# Antibody variants against 3-dehydroquinate dehydratase

Target, 3-dehydroquinate dehydratase from a Myxococcales bacterium: MKIAVLNGPNLNLLGQREPELYGTTTLVDIEQQMQTLAEALRVELTFGQYNGEGELVTALQAADRVDGVILNAAAYTHTSIALRDAVLAIRPPVWGVHLTDPSTREDFRRIDYLADVVFNQTVGRGPEGYLVALQSLIQTLRTEG

Starting Fv, numbered sequentially along each chain (H: heavy, L: light; target residues carry no prefix): VH: EVQLVESGGGLIQPGGSLRLSCAASGLTEDDYMMHWVRQAPGKGLEWVSVLINLTFPFYADSVKGRFTISRNNSKNTLYLQMNSLRAEDTAIYYCARQEDFTIRSWGQGTLVTVSS VL: DIQMTQSPSSVSASVGDRVTITCRASQGIDKQLAWYQQKPGKAPQLLIYAASTLQSGVPPRFSGSGSGTDFTLTITSLQPEDFASYYCQQYESPMQLTFGGGTKVEIK

Predicted complex (target, then binder):
């Protein structure tokens, strides 16, 4: 079983900026925790982080070959019809991740172009949300296959 | 056929320490997820800890900082080091093996009694 | 932590009766819920995982349902060997597991 973990803009700065909001956990720390859990569950992971919308669209298209996708689209959640269309174009289920709850943030974050096209999402759990999403997606793939 | 046998339970005074062992047989390389679960007399089940692989432990808040889960190098023995024991730690302690997402194998438990 | 509220705490029933046990999570857990059976003096055994999937070897009189916060275990025709305590357990996070308080099923 192969799952692609795709991260959108600025997530490479996690652990460095606004530690009161996002904590001190880095993207590398998250990837290491996910890799440990995936090994225990006999799942292969690939990781990618992209600041460009087009790069993230292309990464989603390439993930059509994997069994499932975990996507934290970051700011593009609120702006990108292109990512929405990419999610609709690929066959694997896409599980969305949001580190914080957008409803408690700026008004312009209320728009979510991905919410109704992703298979499911994990919201407001911080870095732990990636582990929650990974376990939930693996279970979905194994019980619905 | 996975078999789990706990040992090391007994009577201990509050503030004391005790180390539980779980001897495991019939394990495969995919047995990376081992748990401790306890049950106070006449009460329900309470999750205590998990060890994912050899290096990635998680703990219930009630035991965090006092208990340490580990395995030996051959992966056939799981340990629970219990320090600063309290009366509320009195329970039967089960060693448990997770397969996929749920606990599929349990030992018969070892009784820990914390009393003055 | 996700709290699991299980009800009833006990039920008395006759052989052949339908028994329903409910479990409520303090927050959404999708289908990340298991049910365990524990017979007196024995360790627990898995009955159901993913809210509704029967473990291999579990009789078809057992069924599970629910998603999100509200879950149900049903025994459609109670048998003498079904005397036990039943526990729900959430596994939404691999970092923290929580059991319900349990339901003791007793024969009249």

All structures were computed, so every binding effect is a prediction rather than a measurement.

## The CDR3 loops and their neighbors

Variant 1 changed Q to S at position L:32 and P to K at position L:94. The calculation strongly disfavored it, and no reliable pose emerged. L:Q32 had hydrogen-bonded to Q139, while L:P94 had rested against L37, L131 and Q135. Serine may have been too short, or lysine too polar for the leucine patch.

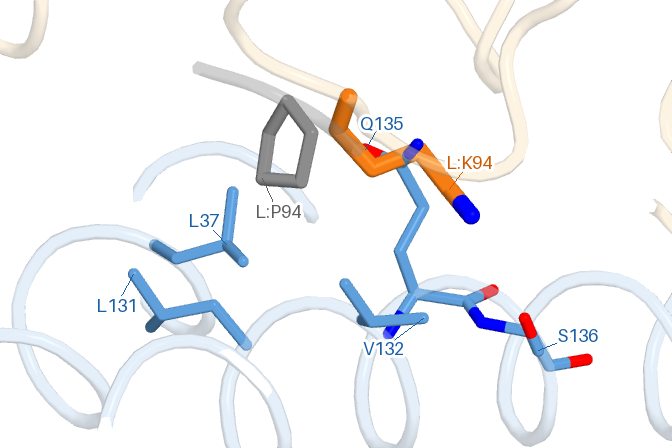
P to K at position L:94, overlaid on the parent pose near L37, L131 and Q135, with the old side chain gray, the new one orange and target residues blue. Throughout, dashed lines are the polar contacts of just the one model drawn; the description keeps to bonds found in a majority of the models.

Variant 2 combined F to L at position H:101 with P to M at position L:94. Predicted affinity was essentially unchanged, and the parent sequence stayed. Leucine kept L41, Q135 and Q139 but no longer reached I138 or R142. Methionine gave up L37 and L131 while gaining a backbone hydrogen bond to Q135, so gains and losses may have balanced.

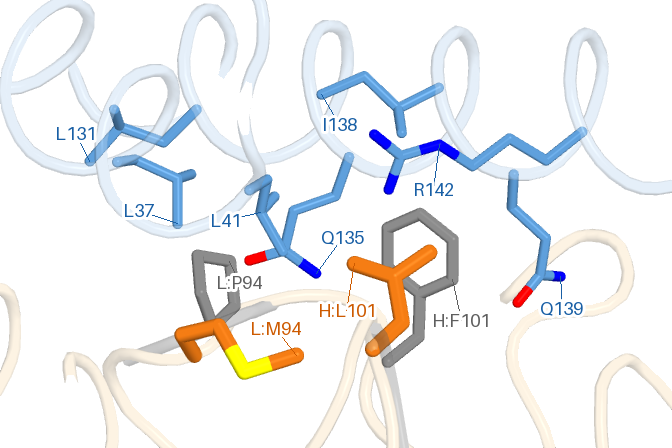
F to L at position H:101 and P to M at position L:94, among L37, L41, L131 and Q135.

With I to W at position H:52 and D to H at position H:100, variant 3 was expected to be a much weaker binder. It could not be placed reliably. Tryptophan may have crowded the helix where H:I52 had met T36, and histidine could not reproduce the salt bridge from H:D100 to R142.

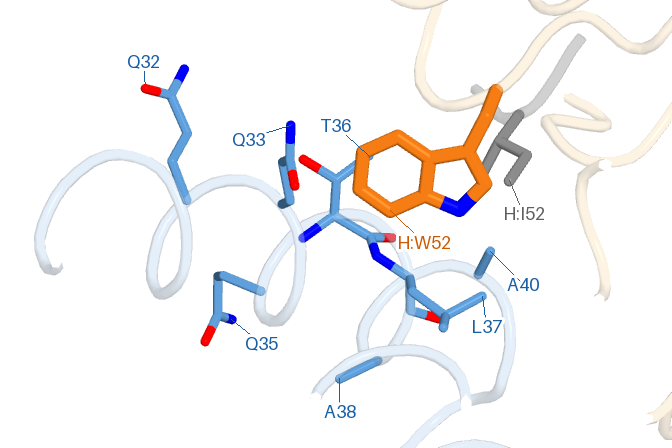
I to W at position H:52, overlaid on the parent pose near T36 and L37.

Variant 4 changed E to D at position H:99 and E to Y at position L:92. The modelled interface improved, and this became the parent sequence. H:E99 had lacked a steady partner, whereas the shorter aspartate formed a salt bridge with R42. L:Y92 traded a salt bridge with R125 for packing against it and kept V132. Aromatic rings can lie well against arginine, but either change could have supplied the gain.

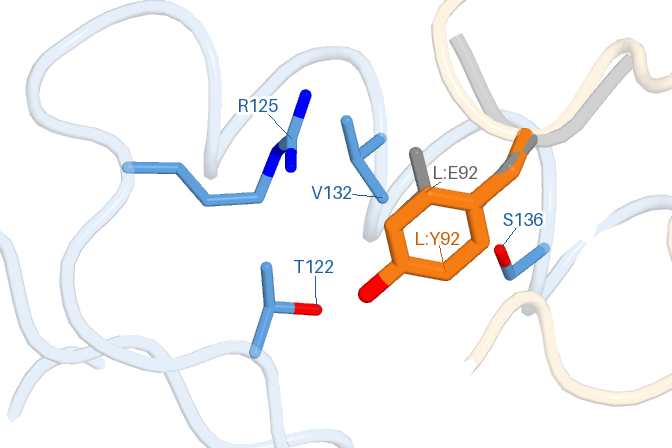
E to Y at position L:92, beside R125 and V132.

Variant 5, T to D at position H:55 with P to L at position L:94, was expected to reduce affinity sharply. H:T55 had only grazed T36, and aspartate found no lasting contact. L:L94 packed against Q135 and made a backbone hydrogen bond to it, but lost proline's contacts with L131 and V132, a possible cost.

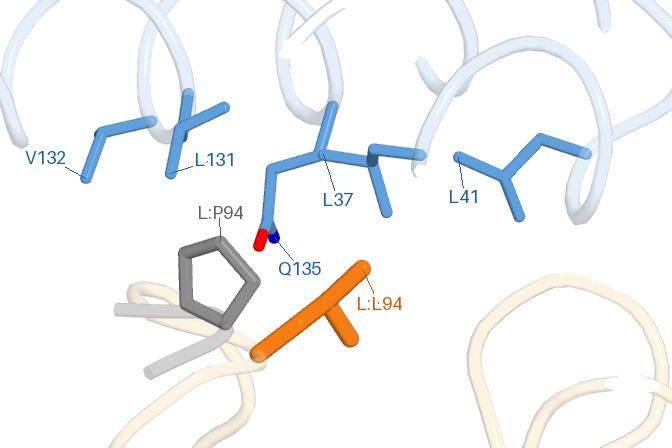
P to L at position L:94, near L131, V132 and Q135.

## CDR-H3 and the surrounding loops

Variant 6 introduced D to Y at position H:99 and D to N at position H:100. The modelled interface deteriorated severely, leaving no dependable pose. The aspartates had paired with R42 and R142, respectively, and neutralizing both probably removed important electrostatic anchors.

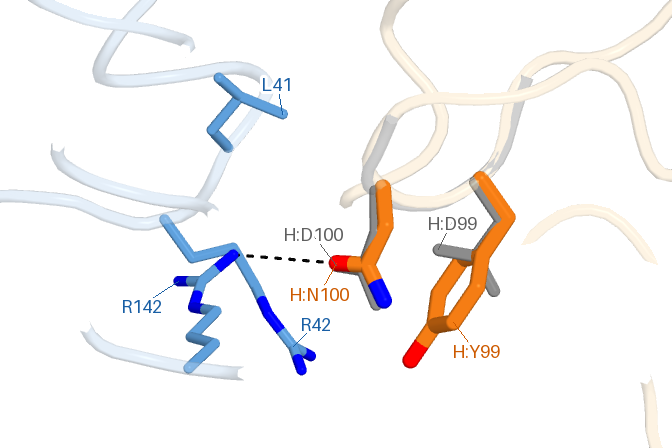
D to Y at position H:99 and D to N at position H:100, with R42 and R142.

Variant 7 paired I to R at position H:52 with Y to R at position L:91. It was heavily disfavored by the calculation and had no trustworthy placement. H:I52 had packed against T36, and L:Y91 had hydrogen-bonded to Q139 and, through its backbone, Q135. Long, charged side chains may have fitted poorly against these neutral helical surfaces.

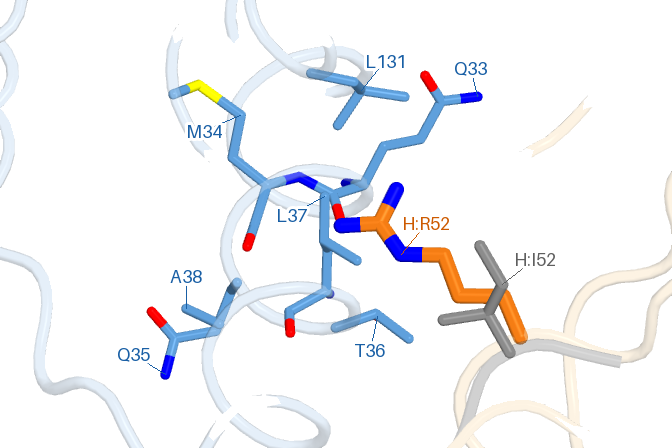
I to R at position H:52, overlaid on the parent pose near Q33, T36 and L37.

In variant 8, F to L at position H:101 accompanied T to K at position L:53. The pair was expected to enhance affinity and was carried forward. Leucine again kept L41, Q135 and Q139 while releasing I138 and R142, and H:D100 added packing against R142. The longer L:K53 reached T143, where threonine had made no steady contact. The smaller leucine may have made room for the aspartate, though neither change was tested alone.

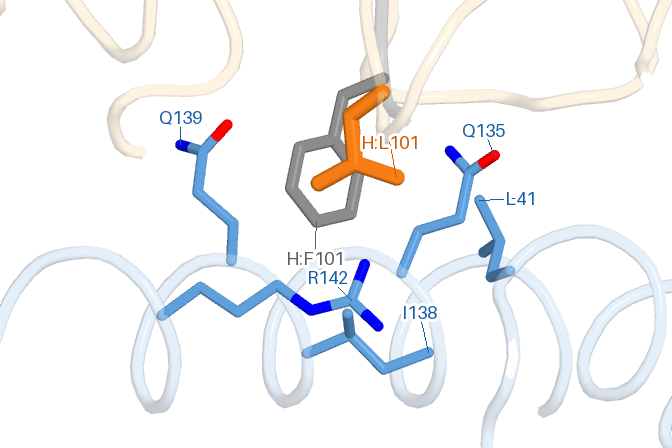
F to L at position H:101, among L41, Q135, Q139 and R142.

Variant 9 changed D to Y at position H:100 and P to V at position L:94. It was expected to be a far weaker binder, and its pose was uncertain. Tyrosine removed the charge facing R142. Valine was still nonpolar, but lacked the ring that had met L37, L131 and Q135.

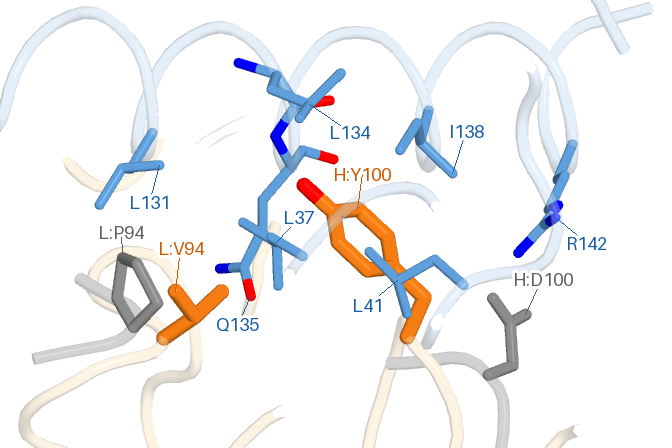
D to Y at position H:100 and P to V at position L:94, overlaid on the parent pose near R142, L37 and L131.

For variant 10, D to L at position H:100 with P to S at position L:94, the modelled interface deteriorated greatly. Again no pose was reliable. Leucine could not form the R142 salt bridge, and serine offered the leucine patch little nonpolar surface. Every replacement of H:D100 had fared this way, suggesting that its charge mattered, although each came with another change.

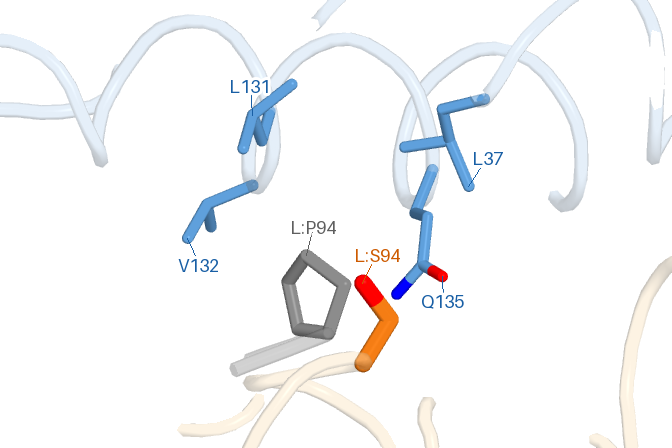
P to S at position L:94, overlaid on the parent pose near L37, L131 and Q135.

## The CDR1 loops and CDR-L3

Variant 11 combined D to T at position H:30 with P to L at position L:94. The calculation disfavored it. H:T30 hydrogen-bonded to R42, where aspartate had held no steady contact. L:L94 kept L37 and Q135 but lost L131, and L:Q32 lost its hydrogen bond to Q139. These losses may have outweighed the additions.

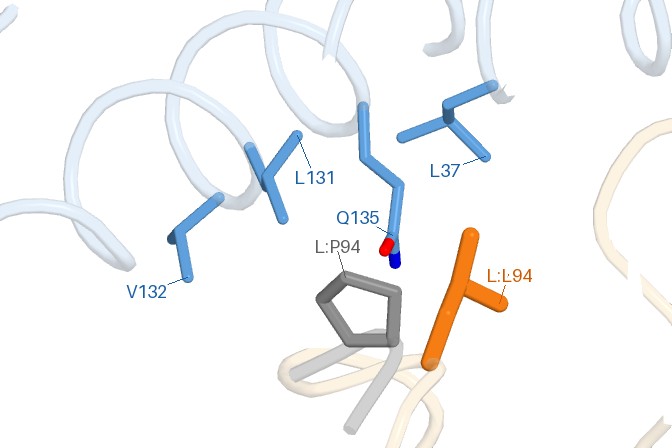
P to L at position L:94, beside L37, L131 and Q135.

Variant 12, Y to F at position L:92 and S to Y at position L:93, was expected to reduce affinity. Phenylalanine preserved the packing against R125 and V132. L:Y93 met the same residues and hydrogen-bonded to R125, but serine's hydrogen bond to E128 was gone. That loss may have mattered, though the contacts did not clearly explain the outcome.

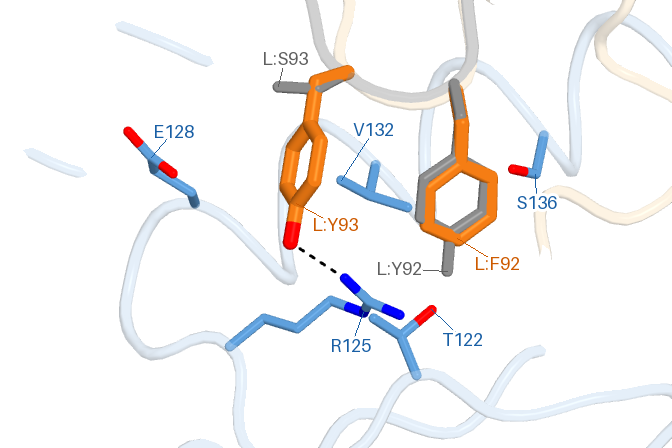
Y to F at position L:92 and S to Y at position L:93, near R125, E128 and V132.

With D to E at position L:30 and M to T at position L:95, variant 13 was expected to be a stronger binder. It became the parent sequence. L:D30 had only brushed W95, N120 and S136, while the longer glutamate packed against W95 and hydrogen-bonded to S136. L:T95 replaced methionine's packing against E128 with a hydrogen bond, plausibly a better match for a carboxylate.

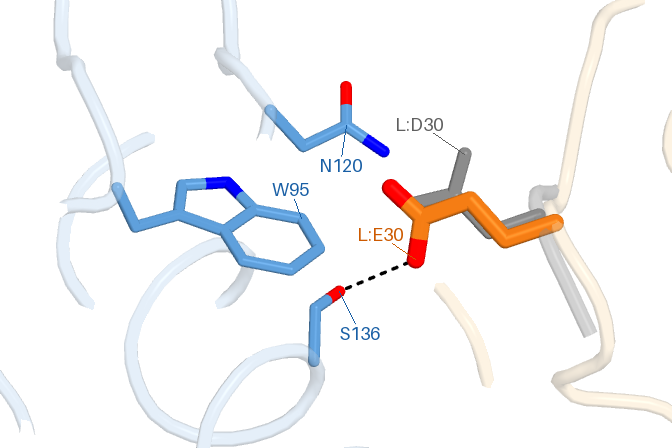
D to E at position L:30, beside W95, N120 and S136.

Variant 14 changed Q to T at position L:32 and Y to Q at position L:91. The calculation disfavored it by a wide margin. L:T32 lost the hydrogen bond to S136 and scarcely reached Q139. L:Q91 kept the backbone bond to Q135 but lost tyrosine's packing and hydrogen bond with Q139. L:A50 also left Q139, and the salt bridge from H:D99 to R42 disappeared. Dismantling the cluster around Q139 was a likely cause.

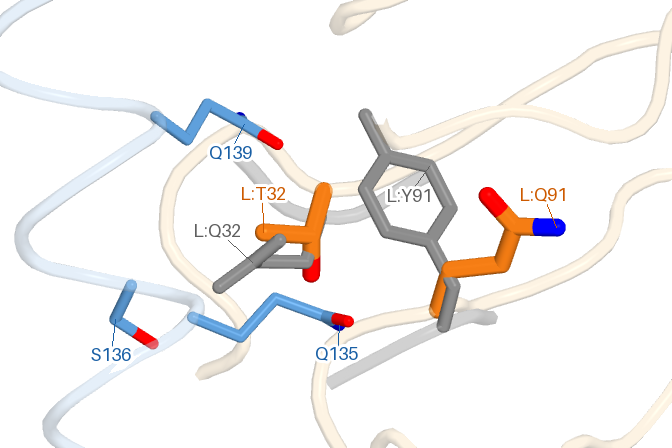
Q to T at position L:32 and Y to Q at position L:91, near Q135, S136 and Q139.

## What the target wants from a binder

Variant 13 was the best design, expected to be a much stronger binder than the start, with a confidently modelled interface. It carried H:D99, H:L101, L:E30, L:K53, L:Y92 and L:T95, although the L:K53 contact with T143 was absent from the final model.

Final sequence: VH: EVQLVESGGGLIQPGGSLRLSCAASGLTEDDYMMHWVRQAPGKGLEWVSVLINLTFPFYADSVKGRFTISRNNSKNTLYLQMNSLRAEDTAIYYCARQDDLTIRSWGQGTLVTVSS VL: DIQMTQSPSSVSASVGDRVTITCRASQGIEKQLAWYQQKPGKAPQLLIYAASKLQSGVPPRFSGSGSGTDFTLTITSLQPEDFASYYCQQYYSPTQLTFGGGTKVEIK

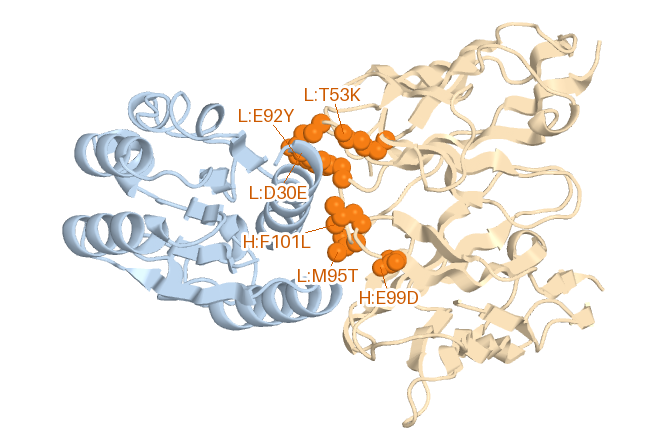
The final complex, with the target pale blue, the binder pale orange and side chains that differ from the start as orange spheres.

The predictions favored aspartates at H:99 and H:100 facing R42 and R142. Along the helices, they favored nonpolar side chains: H:I52 against T36 and L37, H:L101 against L41, and L:P94 against L37, L131 and V132. Around Q135, S136 and Q139, they favored L:Y91, L:Q32 and L:E30, which combined reach with hydrogen bonding. An aromatic ring at L:92 suited R125 and V132, and small hydroxyl side chains at L:93 and L:95 suited E128.

The calculation disfavored variants that removed the H:100 charge, put large residues at H:52, shortened L:32, or replaced L:Y91 or L:S93. Replacing L:P94 never accompanied a gain, and only the methionine variant held level. Because all changes came in pairs, these preferences for individual positions remained inferences.